# Minibinder variants against phenylalanyl-tRNA synthetase subunit alpha

A methionine sits where a loop runs into a strand on the target, phenylalanyl-tRNA synthetase subunit alpha. Beside it, the strands present aliphatic and aromatic side chains among charged ones, and a 94-residue minibinder meets this surface with its first helix, its first strand and nearby loops. The structures and outcomes below are all model predictions, untested by experiment.

Target sequence: MKKDIEIPVAKDVHVVIIREWNDEFLSKDWNAYLINNRTDTIEMTIVVSKGFDEDKKTSTMRHGIGVLEPKSFRKIEFLQEEVLALNNEFFVTFFAENKLFEKRFLFPKHTIAEDRLTTIPIIDKEGILAKD

Starting binder sequence: SLRLQIEVLDYQVSRKGDIATAILDFKSKRPLTQDQLAEVTNAIQLQLGYIVKFDPDARVKPGDRVDFVGVKVEDLGDNVFRLTHDFKVTPPGQ

Predicted starting complex, target first:
Amino acid sequence: MKKDIEIPVAKDVHVVIIREWNDEFLSKDWNAYLINNRTDTIEMTIVVSKGFDEDKKTSTMRHGIGVLEPKSFRKIEFLQEEVLALNNEFFVTFFAENKLFEKRFLFPKHTIAEDRLTTIPIIDKEGILAKD
Amino acid sequence: SLRLQIEVLDYQVSRKGDIATAILDFKSKRPLTQDQLAEVTNAIQLQLGYIVKFDPDARVKPGDRVDFVGVKVEDLGDNVFRLTHDFKVTPPGQ
Repeated sequence: MKKDIEIPVAKDVHVVIIREWNDEFLSKDWNAYLINNRTDTIEMTIVVSKGFDEDKKTSTMRHGIGVLEPKSFRKIEFLQEEVLALNNEFFVTFFAENKLFEKRFLFPKHTIAEDRLTTIPIIDKEGILAKD
Repeated sequence: SLRLQIEVLDYQVSRKGDIATAILDFKSKRPLTQDQLAEVTNAIQLQLGYIVKFDPDARVKPGDRVDFVGVKVEDLGDNVFRLTHDFKVTPPGQ
């Protein structure tokens, strides 16, 4: 009998990029959000993001999110203009139902753009979904 | 649940030689017993084992083996703890 333990891929947890107004700078921002669309709380949530272009360039951000209630969302980070020209990947880990879950969310370079906006239901704003 | 008491404050990842190190600070809403602290530390160890394979600063390449080496637990006061987890990174075929 094999004793390998495989952690499940997260369902109903999403990273999206939102286009929204910033009153401080009187301009629109691109912001990454974590969405908990589950019916239970996710716990000890950590998000790591990296921006890269042809495996030689990296830009890494690290976020300790912690607890995120059911059917809620939280801003992870602001995306500066230069990051939009990179591939952006978010790695999310969290505990729910006393189990560890993980999922990667990829936004290929140049896909975070105005002409690709769609409505993001839970946040009720326009944004970009990760590649399938 | 115990994990509902935990707020992750920050974490950092680095690599020196064949050791990838993750330093994670957390705060508990309530005091933790030693058994509870160990439980949280083990959960974080499992989680960080996956994160270091992703984080570029750990310098883990496809096919590398990542093995937990050890953890240092520091009590920073006010229910804040710093965990320093070390992982050994071994290229394939070793």

Each variant is built from and compared with the incumbent, the best design so far.

## 1. L46W

With L46W, the predicted association with the target seems to hold. In the binder's first helix, Leu46 rests against target Leu100, which tryptophan only grazes. The extra bulk appears to add nothing, and the starting design remains the incumbent.

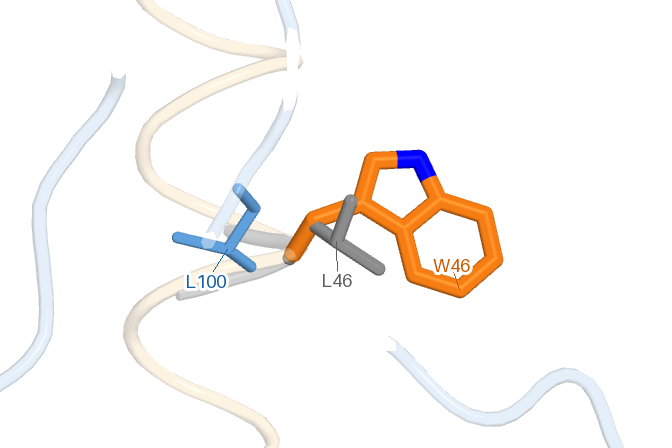
L46W beside target Leu100, with the old side chain gray, the new one orange and the target's residue blue. These views use one predicted model apiece and draw its polar contacts as dashes; a bond that most other predictions lack is treated as absent in the text.

## 2. Q47F

In the Q47F variant, the modelled interaction is greatly weakened. Binder Gln47, in the first helix, hydrogen-bonds to the target backbone at Met44 and Thr93 and to the Thr93 side chain, amid target Ile46, Phe95 and Leu100. Phenylalanine cannot make those bonds, which may be why the variant has no reliable placement. Gln47 stays.

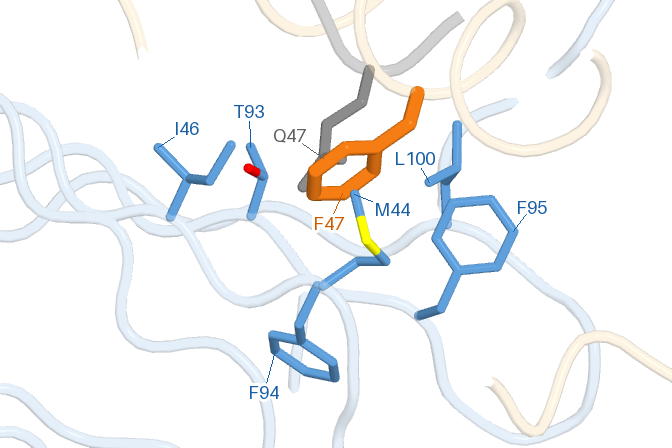
Q47F among target Met44, Ile46, Thr93, Phe95 and Leu100.

## 3. R3A

Here is what R3A does: it leaves predicted affinity about unchanged. Arg3, in the binder's N-terminal loop, lies against target Glu43, Met44 and Phe95 and hydrogen-bonds to target Asn98. Alanine keeps only a faint touch on Glu43, so these contacts seem dispensable. The incumbent stands.

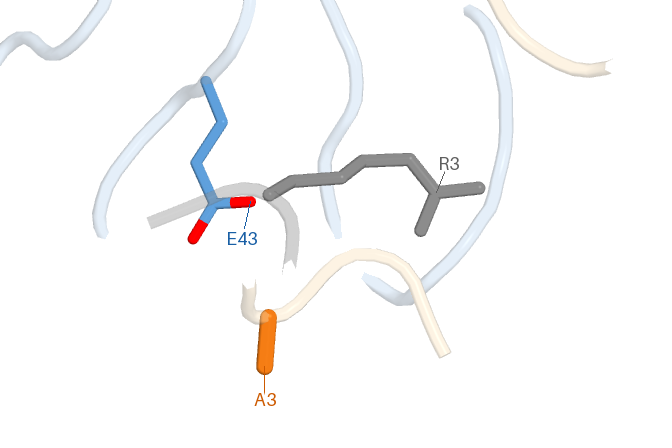
R3A near target Glu43, with the old binder laid onto the new pose.

## 4. D55Y

Note on D55Y: predicted binding goes down sharply. Asp55, in the loop after the binder's first helix, forms a salt bridge with target Arg62. The tyrosine variant cannot be positioned with confidence, plausibly because of the lost charge, the added bulk or both. Asp55 is retained.

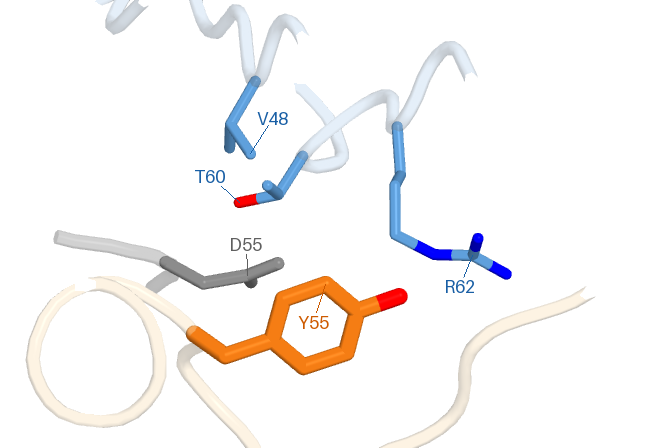
D55Y with target Val48, Thr60 and Arg62.

## 5. F54N

The binder is altered by F54N, and its computed grip is greatly loosened. Phe54, in its first helix, contacts target Val48, Lys50, Glu89, Phe91 and Arg104, whereas the asparagine variant finds no dependable binding geometry. A small amide probably cannot replace a ring spread across nonpolar groups and the stems of charged side chains. Phe54 stays.

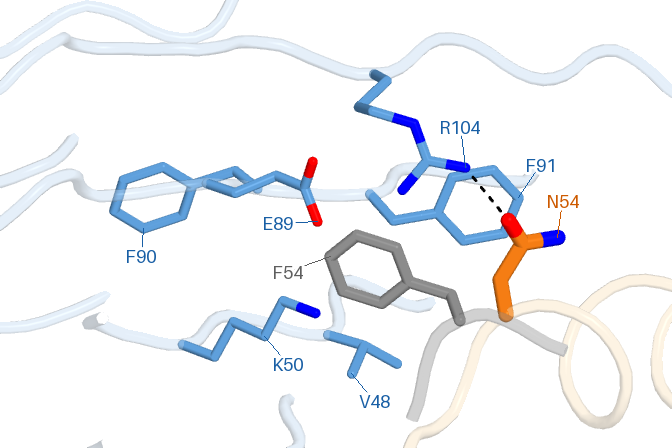
F54N with target Val48, Lys50, Glu89, Phe91 and Arg104.

## 6. L46A

Predicted binding with L46A holds. Alanine gives up most of the leucine's contact with target Leu100. Since both larger and smaller side chains are tolerated, binder position 46 appears to contribute little. The incumbent is unchanged.

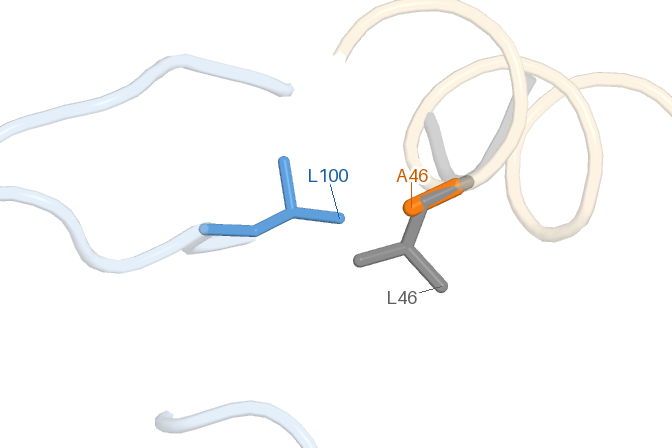
L46A beside target Leu100.

## 7. Q47R

With Q47R, the modelled association seems to deteriorate severely, and the bound arrangement becomes uncertain. Arginine can donate hydrogen bonds, but it is longer than glutamine and charged. It probably cannot reproduce the amide's fit against target Met44 and Thr93 in these largely nonpolar surroundings. The mutation is dropped.

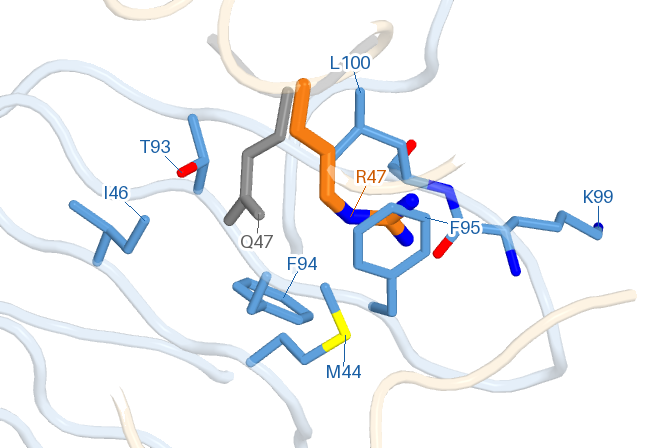
Q47R laid onto the earlier design's pose, with target Met44, Ile46, Thr93, Phe95 and Leu100.

## 8. L4R

In the L4R variant, the predicted interaction is strengthened. Leu4, in the binder's N-terminal loop, simply leans on target Glu43. Arginine keeps that contact, adds a salt bridge to it and reaches target Thr41, so it likely suits this polar edge better. Elsewhere, binder Phe54 gains contact with target Phe90, while binder Gln47 loses its bond to the target Thr93 side chain. This variant becomes the incumbent.

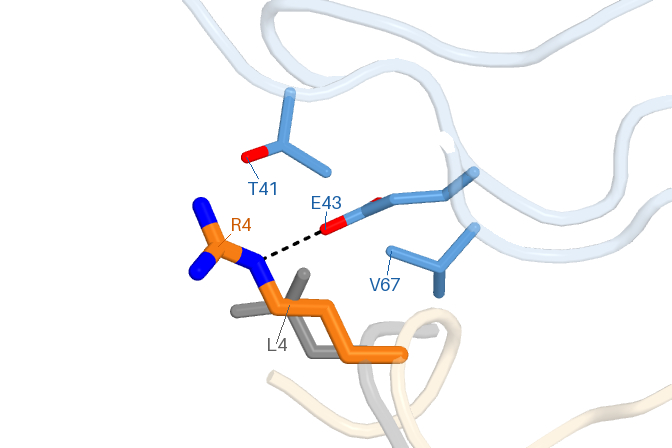
L4R with target Thr41, Glu43 and Val67.

## 9. Q47Y and F54M

Here is what Q47Y and F54M do together: they lower predicted affinity steeply. In the incumbent's helix, Gln47 hydrogen-bonds to the target Met44 backbone and Phe54 covers the patch around target Phe91. The double variant yields no trustworthy pose. Earlier losses at both positions make either mutation suspect, but their effects cannot be separated. Neither is kept.

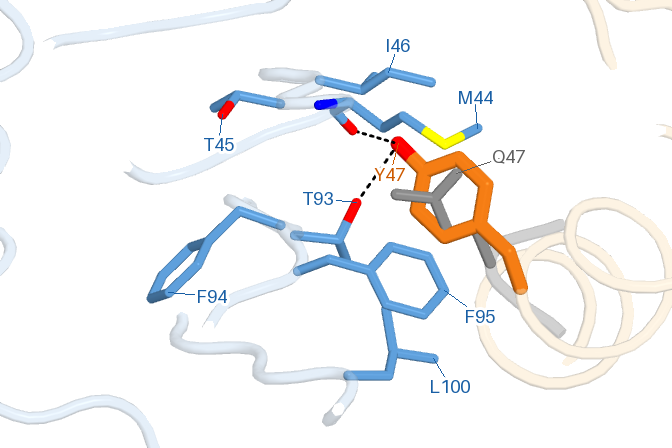
Q47Y among target Met44, Ile46, Thr93, Phe95 and Leu100.

## 10. Q47L

Note on Q47L: computed binding goes down a long way. Leucine fits against target Met44, Ile46, Thr93 and Phe95, but the hydrogen bond to the Met44 backbone is gone. Binder Tyr50 gains a bond to the target Ile5 backbone and loses contact with target Phe91. Binder Ile51 parts from target Thr93, and binder Phe54 loses its backbone bond to target Lys50. Taken with the other substitutions here, this suggests that packing cannot replace a well-placed amide. Gln47 stays.

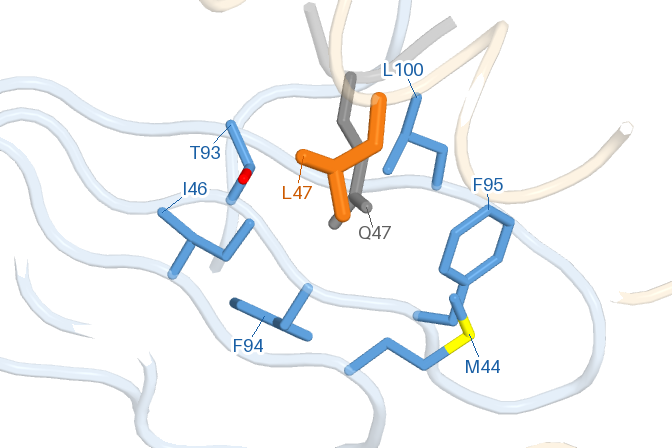
Q47L among target Met44, Ile46, Thr93, Phe95 and Leu100.

## 11. R4K

The binder is altered by R4K, and its predicted grip is kept much as it was. Lysine still meets target Thr41 and Glu43 and adds target Val67, though without the salt bridge. Binder Tyr11 and Gln47 lose contact with target Val48 and Leu100, respectively. A long, positive side chain may matter more here than one particular bridge. Arg4 remains.

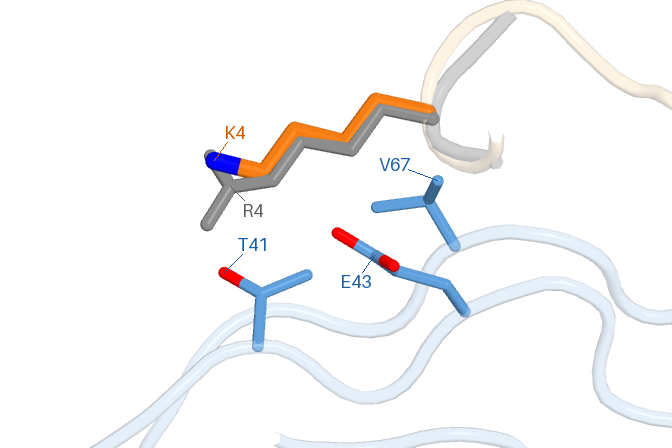
R4K with target Thr41, Glu43 and Val67.

## 12. V8I and I44F

Predicted binding with V8I and I44F improves. On the binder's first strand, Ile8 keeps valine's contacts with target Ile46 and Gly64 and extends to target Met44. In the binder's helix, Phe44 lies against that methionine, as isoleucine did.

Binder Gln47 regains target Ile46 and its bond to the target Thr93 side chain, and binder Leu46 meets target Leu100. Binder Ile51 and Phe54 lose target Thr93 and Phe90, respectively. Fuller nonpolar enclosure of the methionine may explain the gain, though neither mutation can be credited alone. Both enter the incumbent.

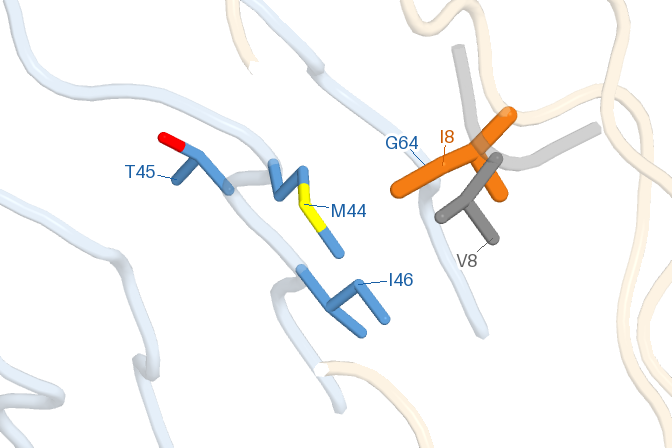
V8I with target Met44, Thr45, Ile46 and Gly64.

## 13. G63Q

With G63Q, the computed association seems to hold. Neither glycine nor glutamine makes lasting contact with the target from this binder loop, consistent with the neutral result. Gly63 is retained.

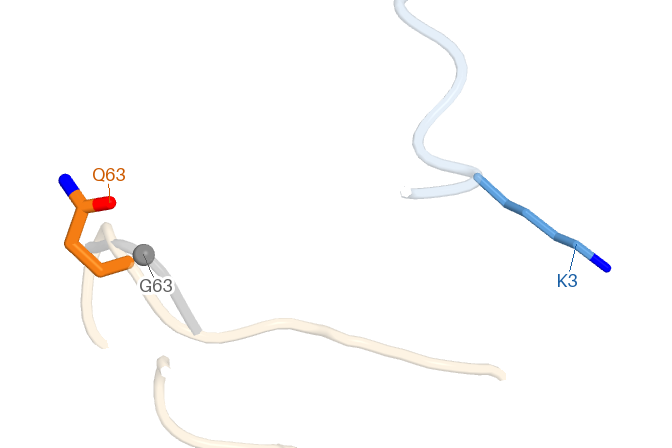
G63Q with target Lys3.

## 14. A43L

In the A43L variant, the predicted interaction is weakened. Ala43, in the binder's first helix, sits against target Met44 and Phe95, and leucine touches the same pair. The contacts do not explain the loss, although crowding is possible. Ala43 stays.

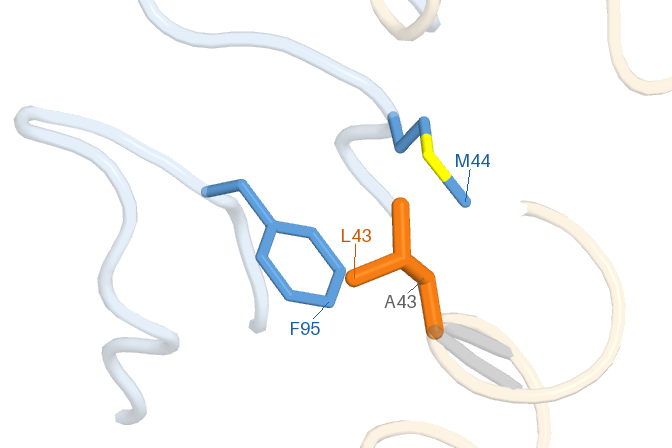
A43L beside target Met44 and Phe95.

## 15. D57L

Here is what D57L does: it lowers expected affinity. The binder's loop residue Asp57 forms a salt bridge with target Arg62, which leucine merely brushes. Binder Gln12 also loses a hydrogen bond to that arginine, and binder Tyr11 and Leu46 lose target Ile46 and Leu100, respectively. The arginine seems to favor a second acidic partner alongside binder Asp55. The incumbent stands.

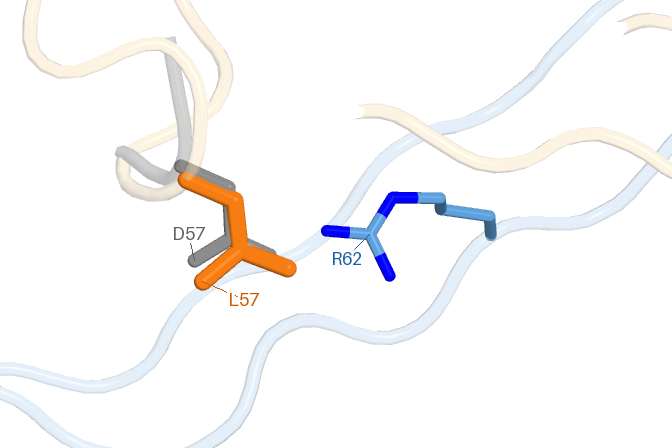
D57L beside target Arg62.

## 16. Y50E

Note on Y50E: predicted binding goes up. Tyr50, in the binder's first helix, hydrogen-bonds to the target Ile5 backbone and contacts target Ile7, Phe91 and Leu100. Glutamate keeps Ile7 and Phe91 but gives up the rest and settles against target Glu102, a like charge that would ordinarily repel it. These contacts do not account for the gain. The variant becomes the incumbent.

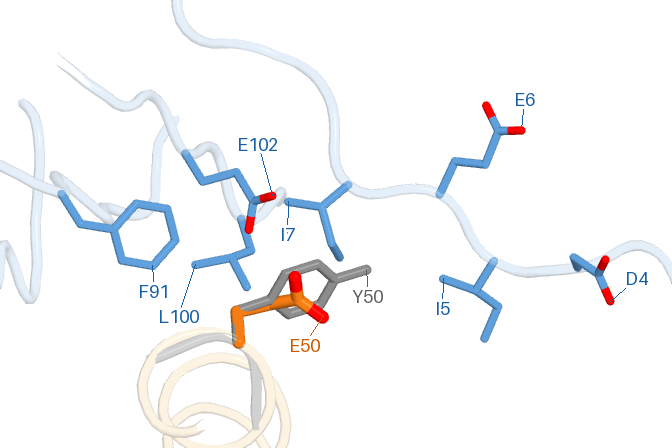
Y50E with target Ile5, Ile7, Phe91, Leu100 and Glu102.

## 17. K53Q

The binder is altered by K53Q, and its modelled grip stays about the same. Lys53, in its first helix, only skims target Arg104, and glutamine makes no persistent contact. The position appears peripheral, and the mutation is not carried forward.

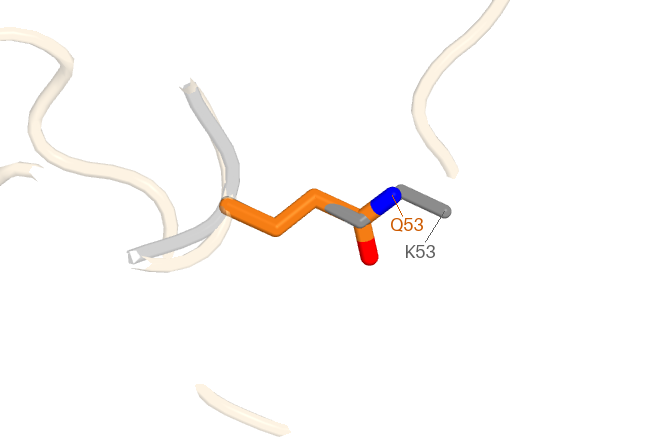
K53Q, with no target residue close enough to be drawn.

## The best design and what the target wants

The best design carries L4R, V8I, I44F and Y50E. It is predicted to bind far better than the start, and its interface is modelled with confidence.

Final binder sequence: SLRRQIEILDYQVSRKGDIATAILDFKSKRPLTQDQLAEVTNAFQLQLGEIVKFDPDARVKPGDRVDFVGVKVEDLGDNVFRLTHDFKVTPPGQ

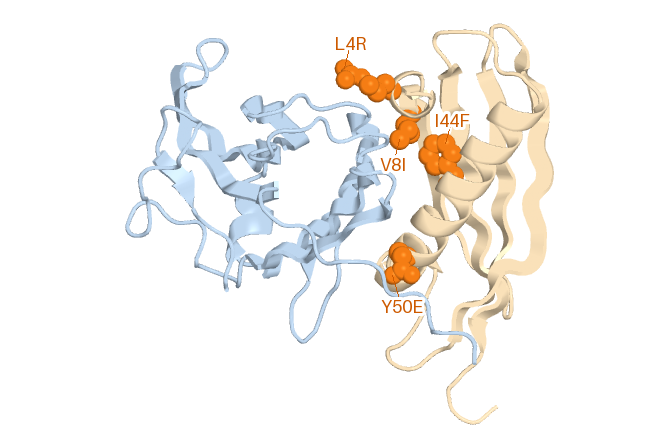
The whole final complex, with the target pale blue, the binder pale orange and side chains that differ from the start as orange spheres.

The predictions favor two anchors on the binder's helix. Gln47 places a neutral amide against the target Met44 backbone and Thr93 side chain, while Phe54 lays a ring across the patch around target Val48 and Phe91. In the following loop, binder Asp55 and Asp57 supply negative charge to target Arg62.

Around target Met44, the predictions favor nonpolar binder side chains: Ile8 and Phe44 as a pair, with a small alanine at position 43. Binder position 4 suits arginine or lysine near target Glu43, although in the final model Arg4 hydrogen-bonds to target Thr41 and lacks the salt bridge. Glutamate is preferred to tyrosine at binder position 50, for unclear reasons.

Binder positions 3, 46, 53 and 63 tolerate the substitutions tried. The predictions advise against aromatic, aliphatic or positive replacements for Gln47, a small polar residue in place of Phe54, added bulk at Ala43, and trading either loop aspartate for a larger uncharged side chain.